User: The target is a nucleotidyltransferase domain-containing protein from Methanomicrobiales, possibly just one domain of it, and the binder is a nanobody.

Target sequence: MKEPDSLKSISVLTPSVLQVIIRRIVAATNPDKIILFGSYATGKPDKDSDLDLLVIMHSSEPRHRRAPIINRALAGLLIPKDILVYTPEEIEEWKDVPLAFITQVMKTGVVVYDKKQKVSEPGPV

Starting nanobody: QVQLVESGGGLVQAGGSLRLSCAASGSIGRIIAQGWYRQAPGKERELVAAISLHGITNYADSVKGRFTISRDNAKNTVYLQMNSLKPEDTAVYYCNFITLELDGDYYGLVIYWGKGTPVTVSS

A model of the two together, with the target as the first chain:
Amino acid sequence: MKEPDSLKSISVLTPSVLQVIIRRIVAATNPDKIILFGSYATGKPDKDSDLDLLVIMHSSEPRHRRAPIINRALAGLLIPKDILVYTPEEIEEWKDVPLAFITQVMKTGVVVYDKKQKVSEPGPV
Amino acid sequence: QVQLVESGGGLVQAGGSLRLSCAASGSIGRIIAQGWYRQAPGKERELVAAISLHGITNYADSVKGRFTISRDNAKNTVYLQMNSLKPEDTAVYYCNFITLELDGDYYGLVIYWGKGTPVTVSS
């Protein structure tokens, strides 16, 4: 059965593509967690939706310099994606600020990888 | 294989109500969002309502105040209560489930769609 046009942009994100993305990020950075957020996590993806991922990992670099190692690890994957990197300390710093961007990501996102709970059920952050 | 089965569509007079149901059959992974879309003849499919794992709902402007999305997590079922129906609501209605499916050590993202249920609102 032919899928709808909105599903065509969603179907570019097959199960194996997310798995490959997670596996490569884990191999490159050994993160504490990876969180899916944005339209896929809220049930509103369309043909133009990016795959939005938050990587929580330790880093001594400023936030804007953290993405290159991940971008290199994901080279060759052409699916639209938006990767953010925060440290655990930054997550803790903002946790009680309701309007902060990162706090909203944590409230609406879904854990897709957790270093401490391998092979765990996905759930709320 | 997982299949989504819609029910509750049909022919109704303007001002009437319908309740759509959509249930997953088979073994489905972790549902992280569910939604209802509709497609009228000659138009693109549009979002009607969505509900996230966290219980956050969103509605198209054209249905706010008239339609309500809800779910029963124990039955893997999503509902759309449609009140004060108008001829403009005539369409085929589709449900979807956005899921995380474990394959080995990592999750994949899977989106399931129903086959659709027709709704006709007559004047």

Where does the nanobody sit?

Expert: Its CDR3 lies against the target's helix around Q19 and R23 and reaches the strand at V112. CDR1 and CDR2 meet target V110, and CDR2 also touches the stretches around T42 and T108. All three loops approach the target's tail near P122. Numbering is sequential along each chain, with no antibody scheme. Every structure and outcome here comes from computation, not measurement.

User: Take each nanobody mutation against the best design so far. What does Y107K in CDR3 do?

Expert: It is predicted to be very harmful. Y107 rests against target V112, S120 and P122 and hydrogen bonds to the S120 backbone. With lysine, no reliable pose emerges. A flexible, charged chain is probably a poor substitute for a ring lying against valine and proline.

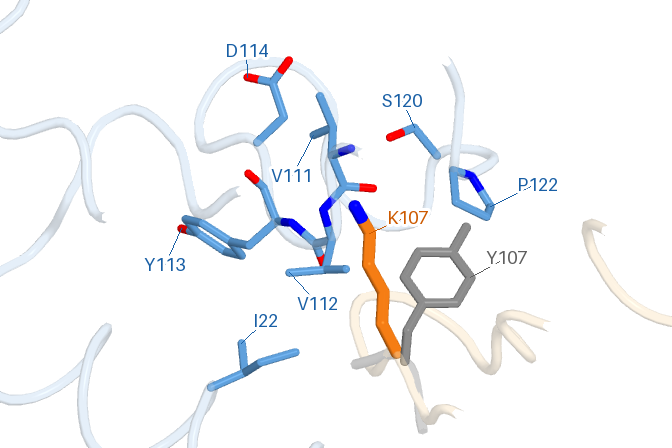
Y107K laid onto the earlier design's pose near target V112, S120 and P122, with the old side chain gray, the new one orange and target residues blue. In every panel, a dashed line is a polar contact in that particular model; the text goes by what most predictions agree on, which may be fewer bonds.

User: And I111H, also in CDR3?

Expert: The modelled interaction gets much weaker. I111 sits against the ring of target Y40, whereas the histidine variant has no dependable placement. That suggests this spot prefers an aliphatic side chain to a polar ring.

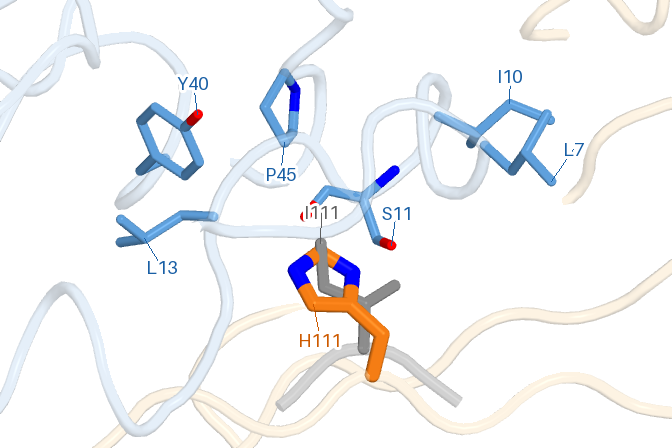
I111H with target Y40, L13 and P45.

User: What about R30Y in CDR1?

Expert: This mutation is predicted to boost binding. R30 touches target P122, and tyrosine covers both P122 and G123, plausibly because a flat ring suits proline and exposed backbone. The gain comes even though nanobody Y106 loses a backbone hydrogen bond to target Q19 and Y107 slips off target V112. R30Y is carried forward.

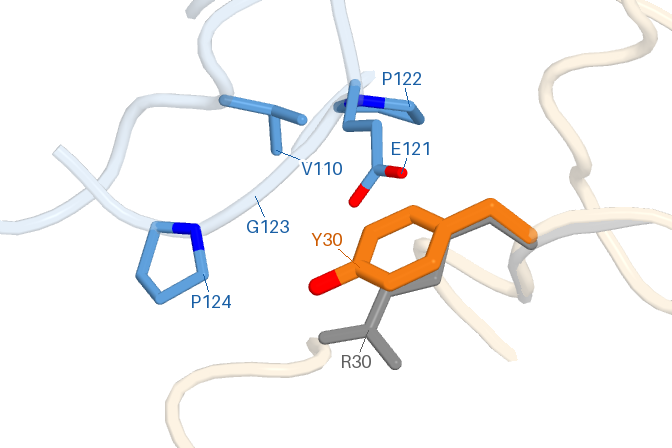
R30Y beside target P122 and G123.

User: The next step combines Y30W, I51L and L100Y. How does it fare?

Expert: It is expected to be a much weaker binder. Beforehand, Y30 covers target P122 and G123, L100 in CDR3 touches V112 and P122, and I51 in CDR2 has no lasting target contact. Afterwards the pose is uncertain. Two larger side chains may crowd P122, but no single mutation can be blamed.

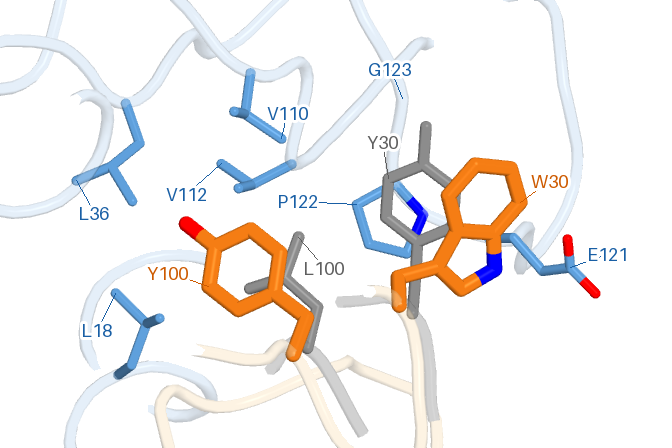
L100Y and Y30W near target V112, P122 and G123.

User: What happens with L102Y in CDR3?

Expert: It is predicted to be harmless, with no clear gain. L102 makes no consistent contact, while tyrosine reaches target V119. That extra touch seems to be worth little, and the best design so far keeps its leucine.

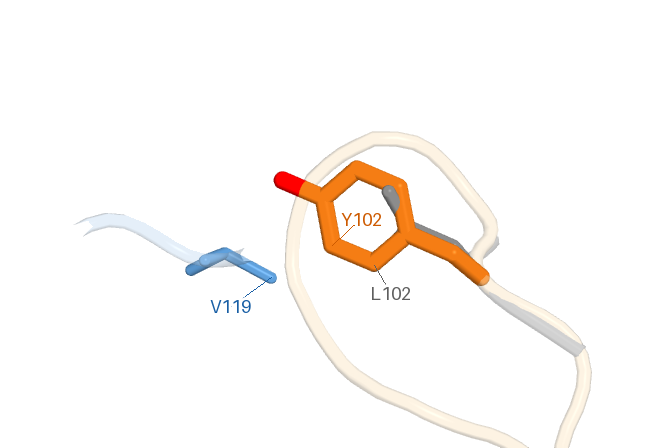
L102Y beside target V119.

User: And A33I in CDR1?

Expert: Predicted binding diminishes sharply. A33 only grazes target Y40, A41, T42 and G43, and isoleucine presses against all of them. Nanobody N58 gains a hydrogen bond to the T42 backbone, but H54 loses its hydrogen bond and packing with target K107, and I98 leaves target G43. The added bulk may push neighbouring loops out of position.

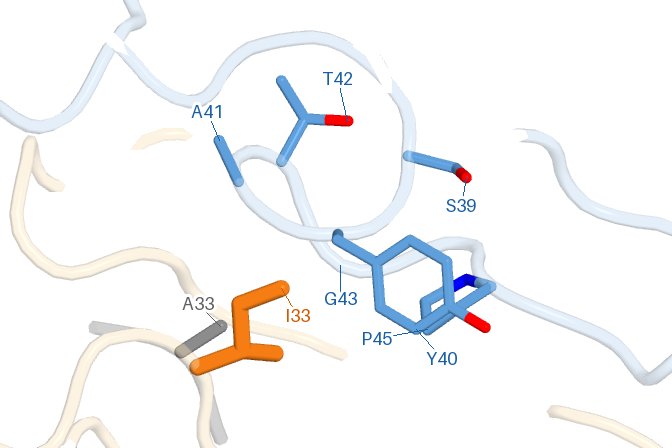
A33I with target Y40, A41, T42 and G43.

User: What does S52N in CDR2 do?

Expert: It is predicted to be very harmful. Serine and asparagine both touch target T42, and the framework's R45 and W113 even pick up target L7. These contacts don't explain the drop, though the longer amide may fit poorly.

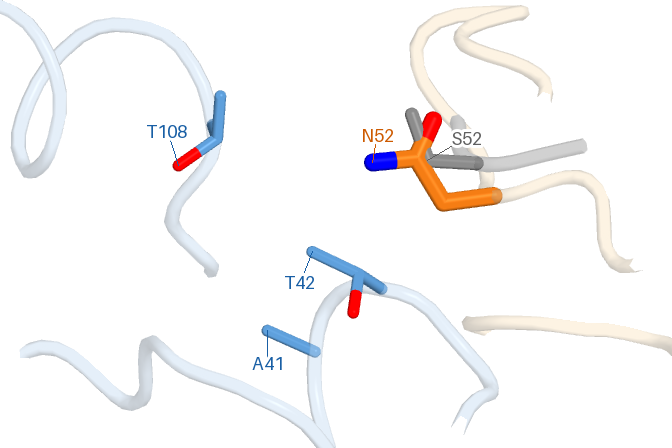
S52N near target A41, T42 and T108.

User: How about I32L in CDR1?

Expert: The modelled interaction becomes far weaker. Leucine meets target V110 just as isoleucine does, so the contacts offer no explanation. The two are equally large and similarly hydrophobic, which hints that isoleucine's branch next to the backbone matters for fit or loop shape.

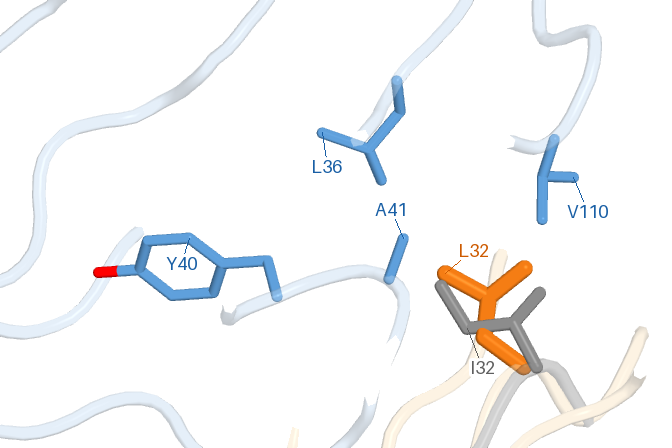
I32L with target L36, Y40, A41 and V110.

User: And I32N?

Expert: That too is expected to be a much weaker binder. Isoleucine's contact with target V110 gives way to an unreliable pose. A polar amide probably adds a chemical mismatch to the change in shape.

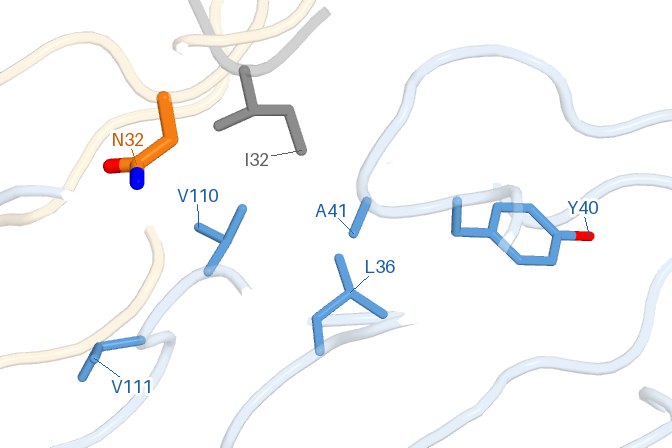
I32N near target L36, Y40 and V110.

User: What comes of H54F in CDR2?

Expert: It is predicted to diminish binding greatly. H54 hydrogen bonds to the backbone of target K107 and G109 and lies against K107, T108 and P124. Phenylalanine touches T108, G109, V110 and P124, but lacks the ring nitrogens for those bonds. Nanobody L53 also loses target V110, while W113 gains L7. Nonpolar packing apparently cannot replace histidine's polar anchoring.

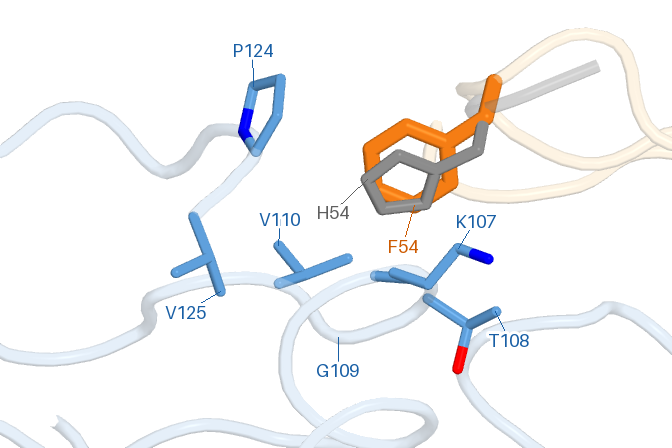
H54F among target K107, T108, G109, V110 and P124.

User: What about A50T, L53W and I98S together?

Expert: The combination is predicted to be very harmful. In CDR2, A50 touches target G43 and L53 touches V110 and P124, while I98 in CDR3 meets G43 and P45. The variant has no trustworthy pose. Crowding at 50 or 53, or lost hydrophobic surface at 98, could each be responsible.

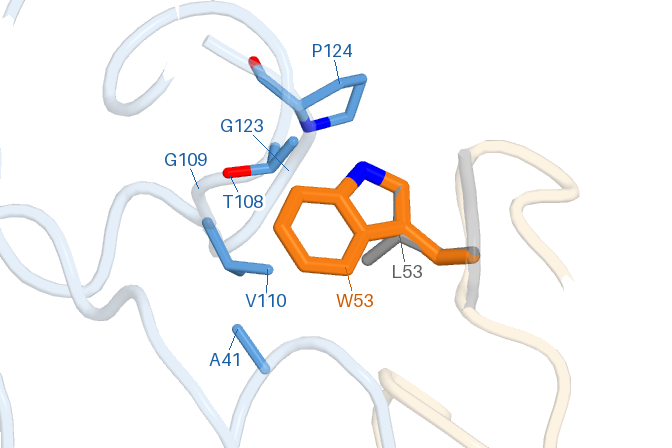
L53W laid onto the earlier design's pose near target V110, G123 and P124.

User: And L53Y, H54K and I98G?

Expert: The modelled interaction weakens greatly, and the nanobody's placement becomes uncertain. This step enlarges the side chain against target V110 and P124, replaces the histidine bonded to K107 and G109, and removes the side chain against G43 and P45. Losing histidine is a suspect, given H54F, but the effects cannot be separated.

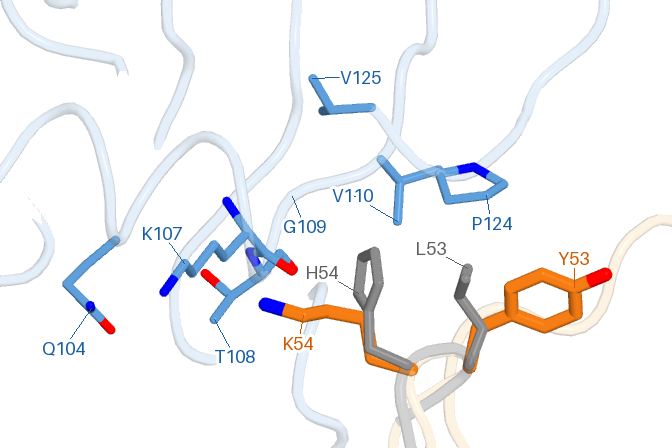
H54K and L53Y laid onto the earlier design's pose near target K107, G109, V110 and P124.

User: How do I51T, S52Q and Y106W fare?

Expert: This variant is expected to be a far weaker binder. I51 has no stable target contact, S52 touches target T42, and Y106 in CDR3 lies across Q19, I22, R23 and Y113. No convincing pose remains after the changes. Glutamine may share asparagine's difficulty at 52, so the result says little about tryptophan at 106 alone.

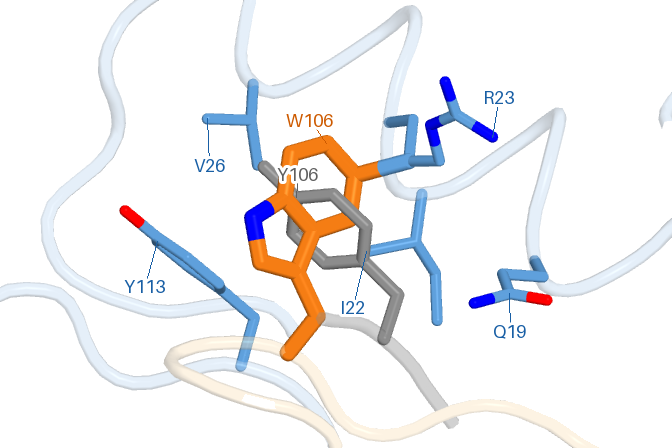
Y106W with target Q19, I22, R23 and Y113.

User: What does I32F do?

Expert: It is predicted to be very harmful. Where isoleucine rests on target V110, phenylalanine leaves the complex without a settled pose. With leucine and asparagine also costly, the position seems to need isoleucine's particular shape as well as its hydrophobicity.

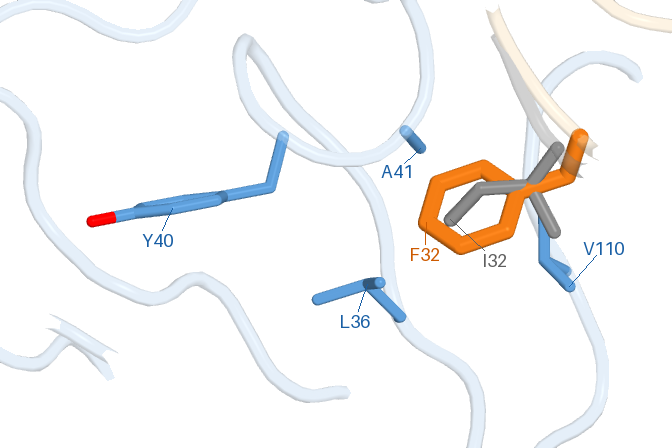
I32F near target L36, Y40, A41 and V110.

User: And S52G?

Expert: Predicted binding drops steeply. Serine sits against target T42, whereas glycine merely brushes A41 and T42 and may loosen CDR2. Since both shrinking and enlarging this residue hurt, serine's size probably suits the space or supports the loop.

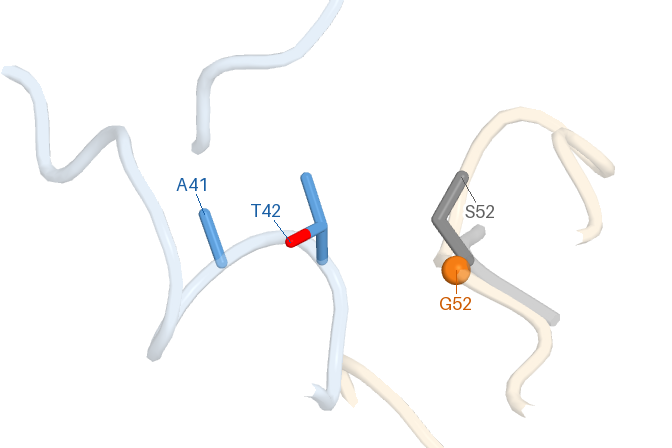
S52G beside target A41 and T42.

User: What about L102Y, D103L and Y112L, all in CDR3?

Expert: Together they are predicted to be helpful. Y102 again reaches target V119. L103 keeps aspartate's packing and backbone hydrogen bond with target Q19 and adds P15, a natural partner for a nonpolar side chain. Nanobody position 112 has no steady contact before or after.

Nearby, nanobody D105 now touches and hydrogen bonds to target Q19 and forms a salt bridge with R23, while S52 loses target T42. L102Y was neutral alone, which makes D103L an attractive explanation, but Y112L or the combination could matter. All three are carried forward.

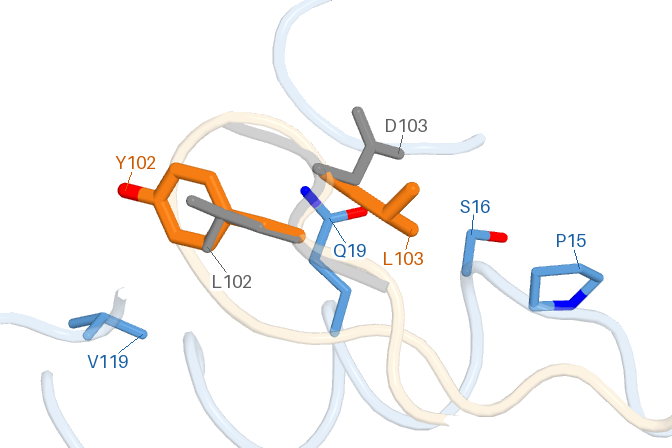
D103L and L102Y with target P15, Q19 and V119.

User: What does N58Y in CDR2 do?

Expert: The modelled interaction gets stronger. Both side chains touch target K44, but tyrosine offers a broad face that may better suit lysine's long carbon chain and positive tip. Nanobody S52 regains target T42, while framework Y37 loses a hydrogen bond to the target's G43 backbone. N58Y joins the best design so far.

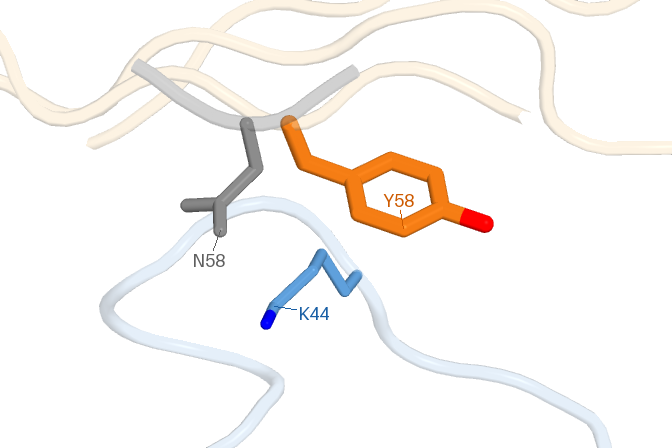
N58Y beside target K44.

User: And L53Y, I98V and L103F?

Expert: They are predicted to diminish binding severely. L53 touches target V110 and P124, I98 meets Y40, G43 and P45, and L103 lies against P15 and Q19 with a backbone hydrogen bond to Q19. The variant yields no reliable pose. Every step that puts a ring at 53 also shrinks 98, so neither is singled out, and L103F may contribute too.

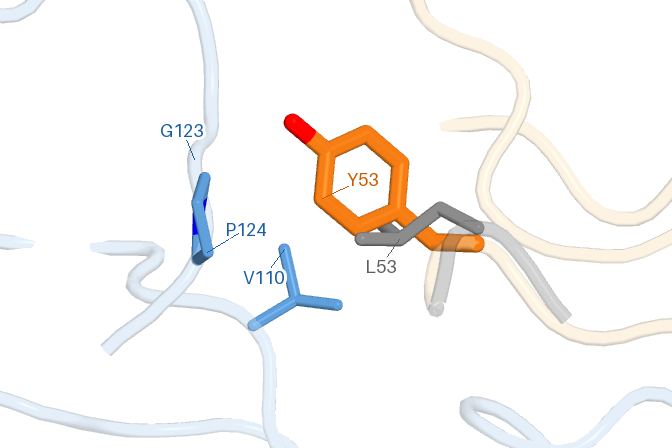
L53Y near target V110, G123 and P124.

User: Which design is best overall?

Expert: The one carrying R30Y, N58Y, L102Y, D103L and Y112L. It is expected to be a much stronger binder than the start, and its interface is predicted with confidence.

Final nanobody: QVQLVESGGGLVQAGGSLRLSCAASGSIGYIIAQGWYRQAPGKERELVAAISLHGITYYADSVKGRFTISRDNAKNTVYLQMNSLKPEDTAVYYCNFITLEYLGDYYGLVILWGKGTPVTVSS

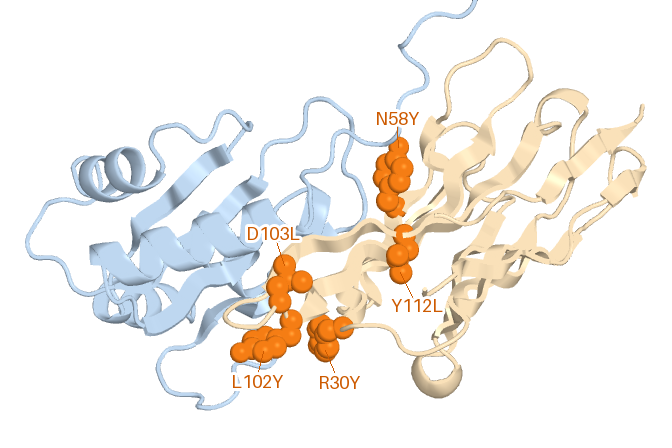
The whole final complex, with the target pale blue, the nanobody pale orange and the side chains that differ from the start as orange spheres.

User: So what does this target want from a binder?

Expert: The predictions favor tyrosines at nanobody positions 30 and 107 against the target's tail around P122, and at 58 against K44. They favor isoleucine specifically at 32, against V110, and an aliphatic residue such as isoleucine at 111, against Y40. Histidine at 54 provides hydrogen bonds to the target backbone from K107 to G109. Beside the target's Y40 to G43 stretch, alanine at 33 and serine at 52 fit best among the residues tried.

Along the target helix, the favored design has L103 against P15 and Q19, D105 paired with R23, and Y106 lying across I22 and R23. L53, I98 and L100 add hydrophobic packing. None of these is changed in isolation, so their individual needs are less certain.

The predictions argue against lysine at 107, histidine at 111, reshaping 32, bulk at 33, resizing 52, and trading the hydrogen bonds at 54 for a nonpolar ring. An added contact is not enough here: it seems to pay only when the side chain also fits its surroundings.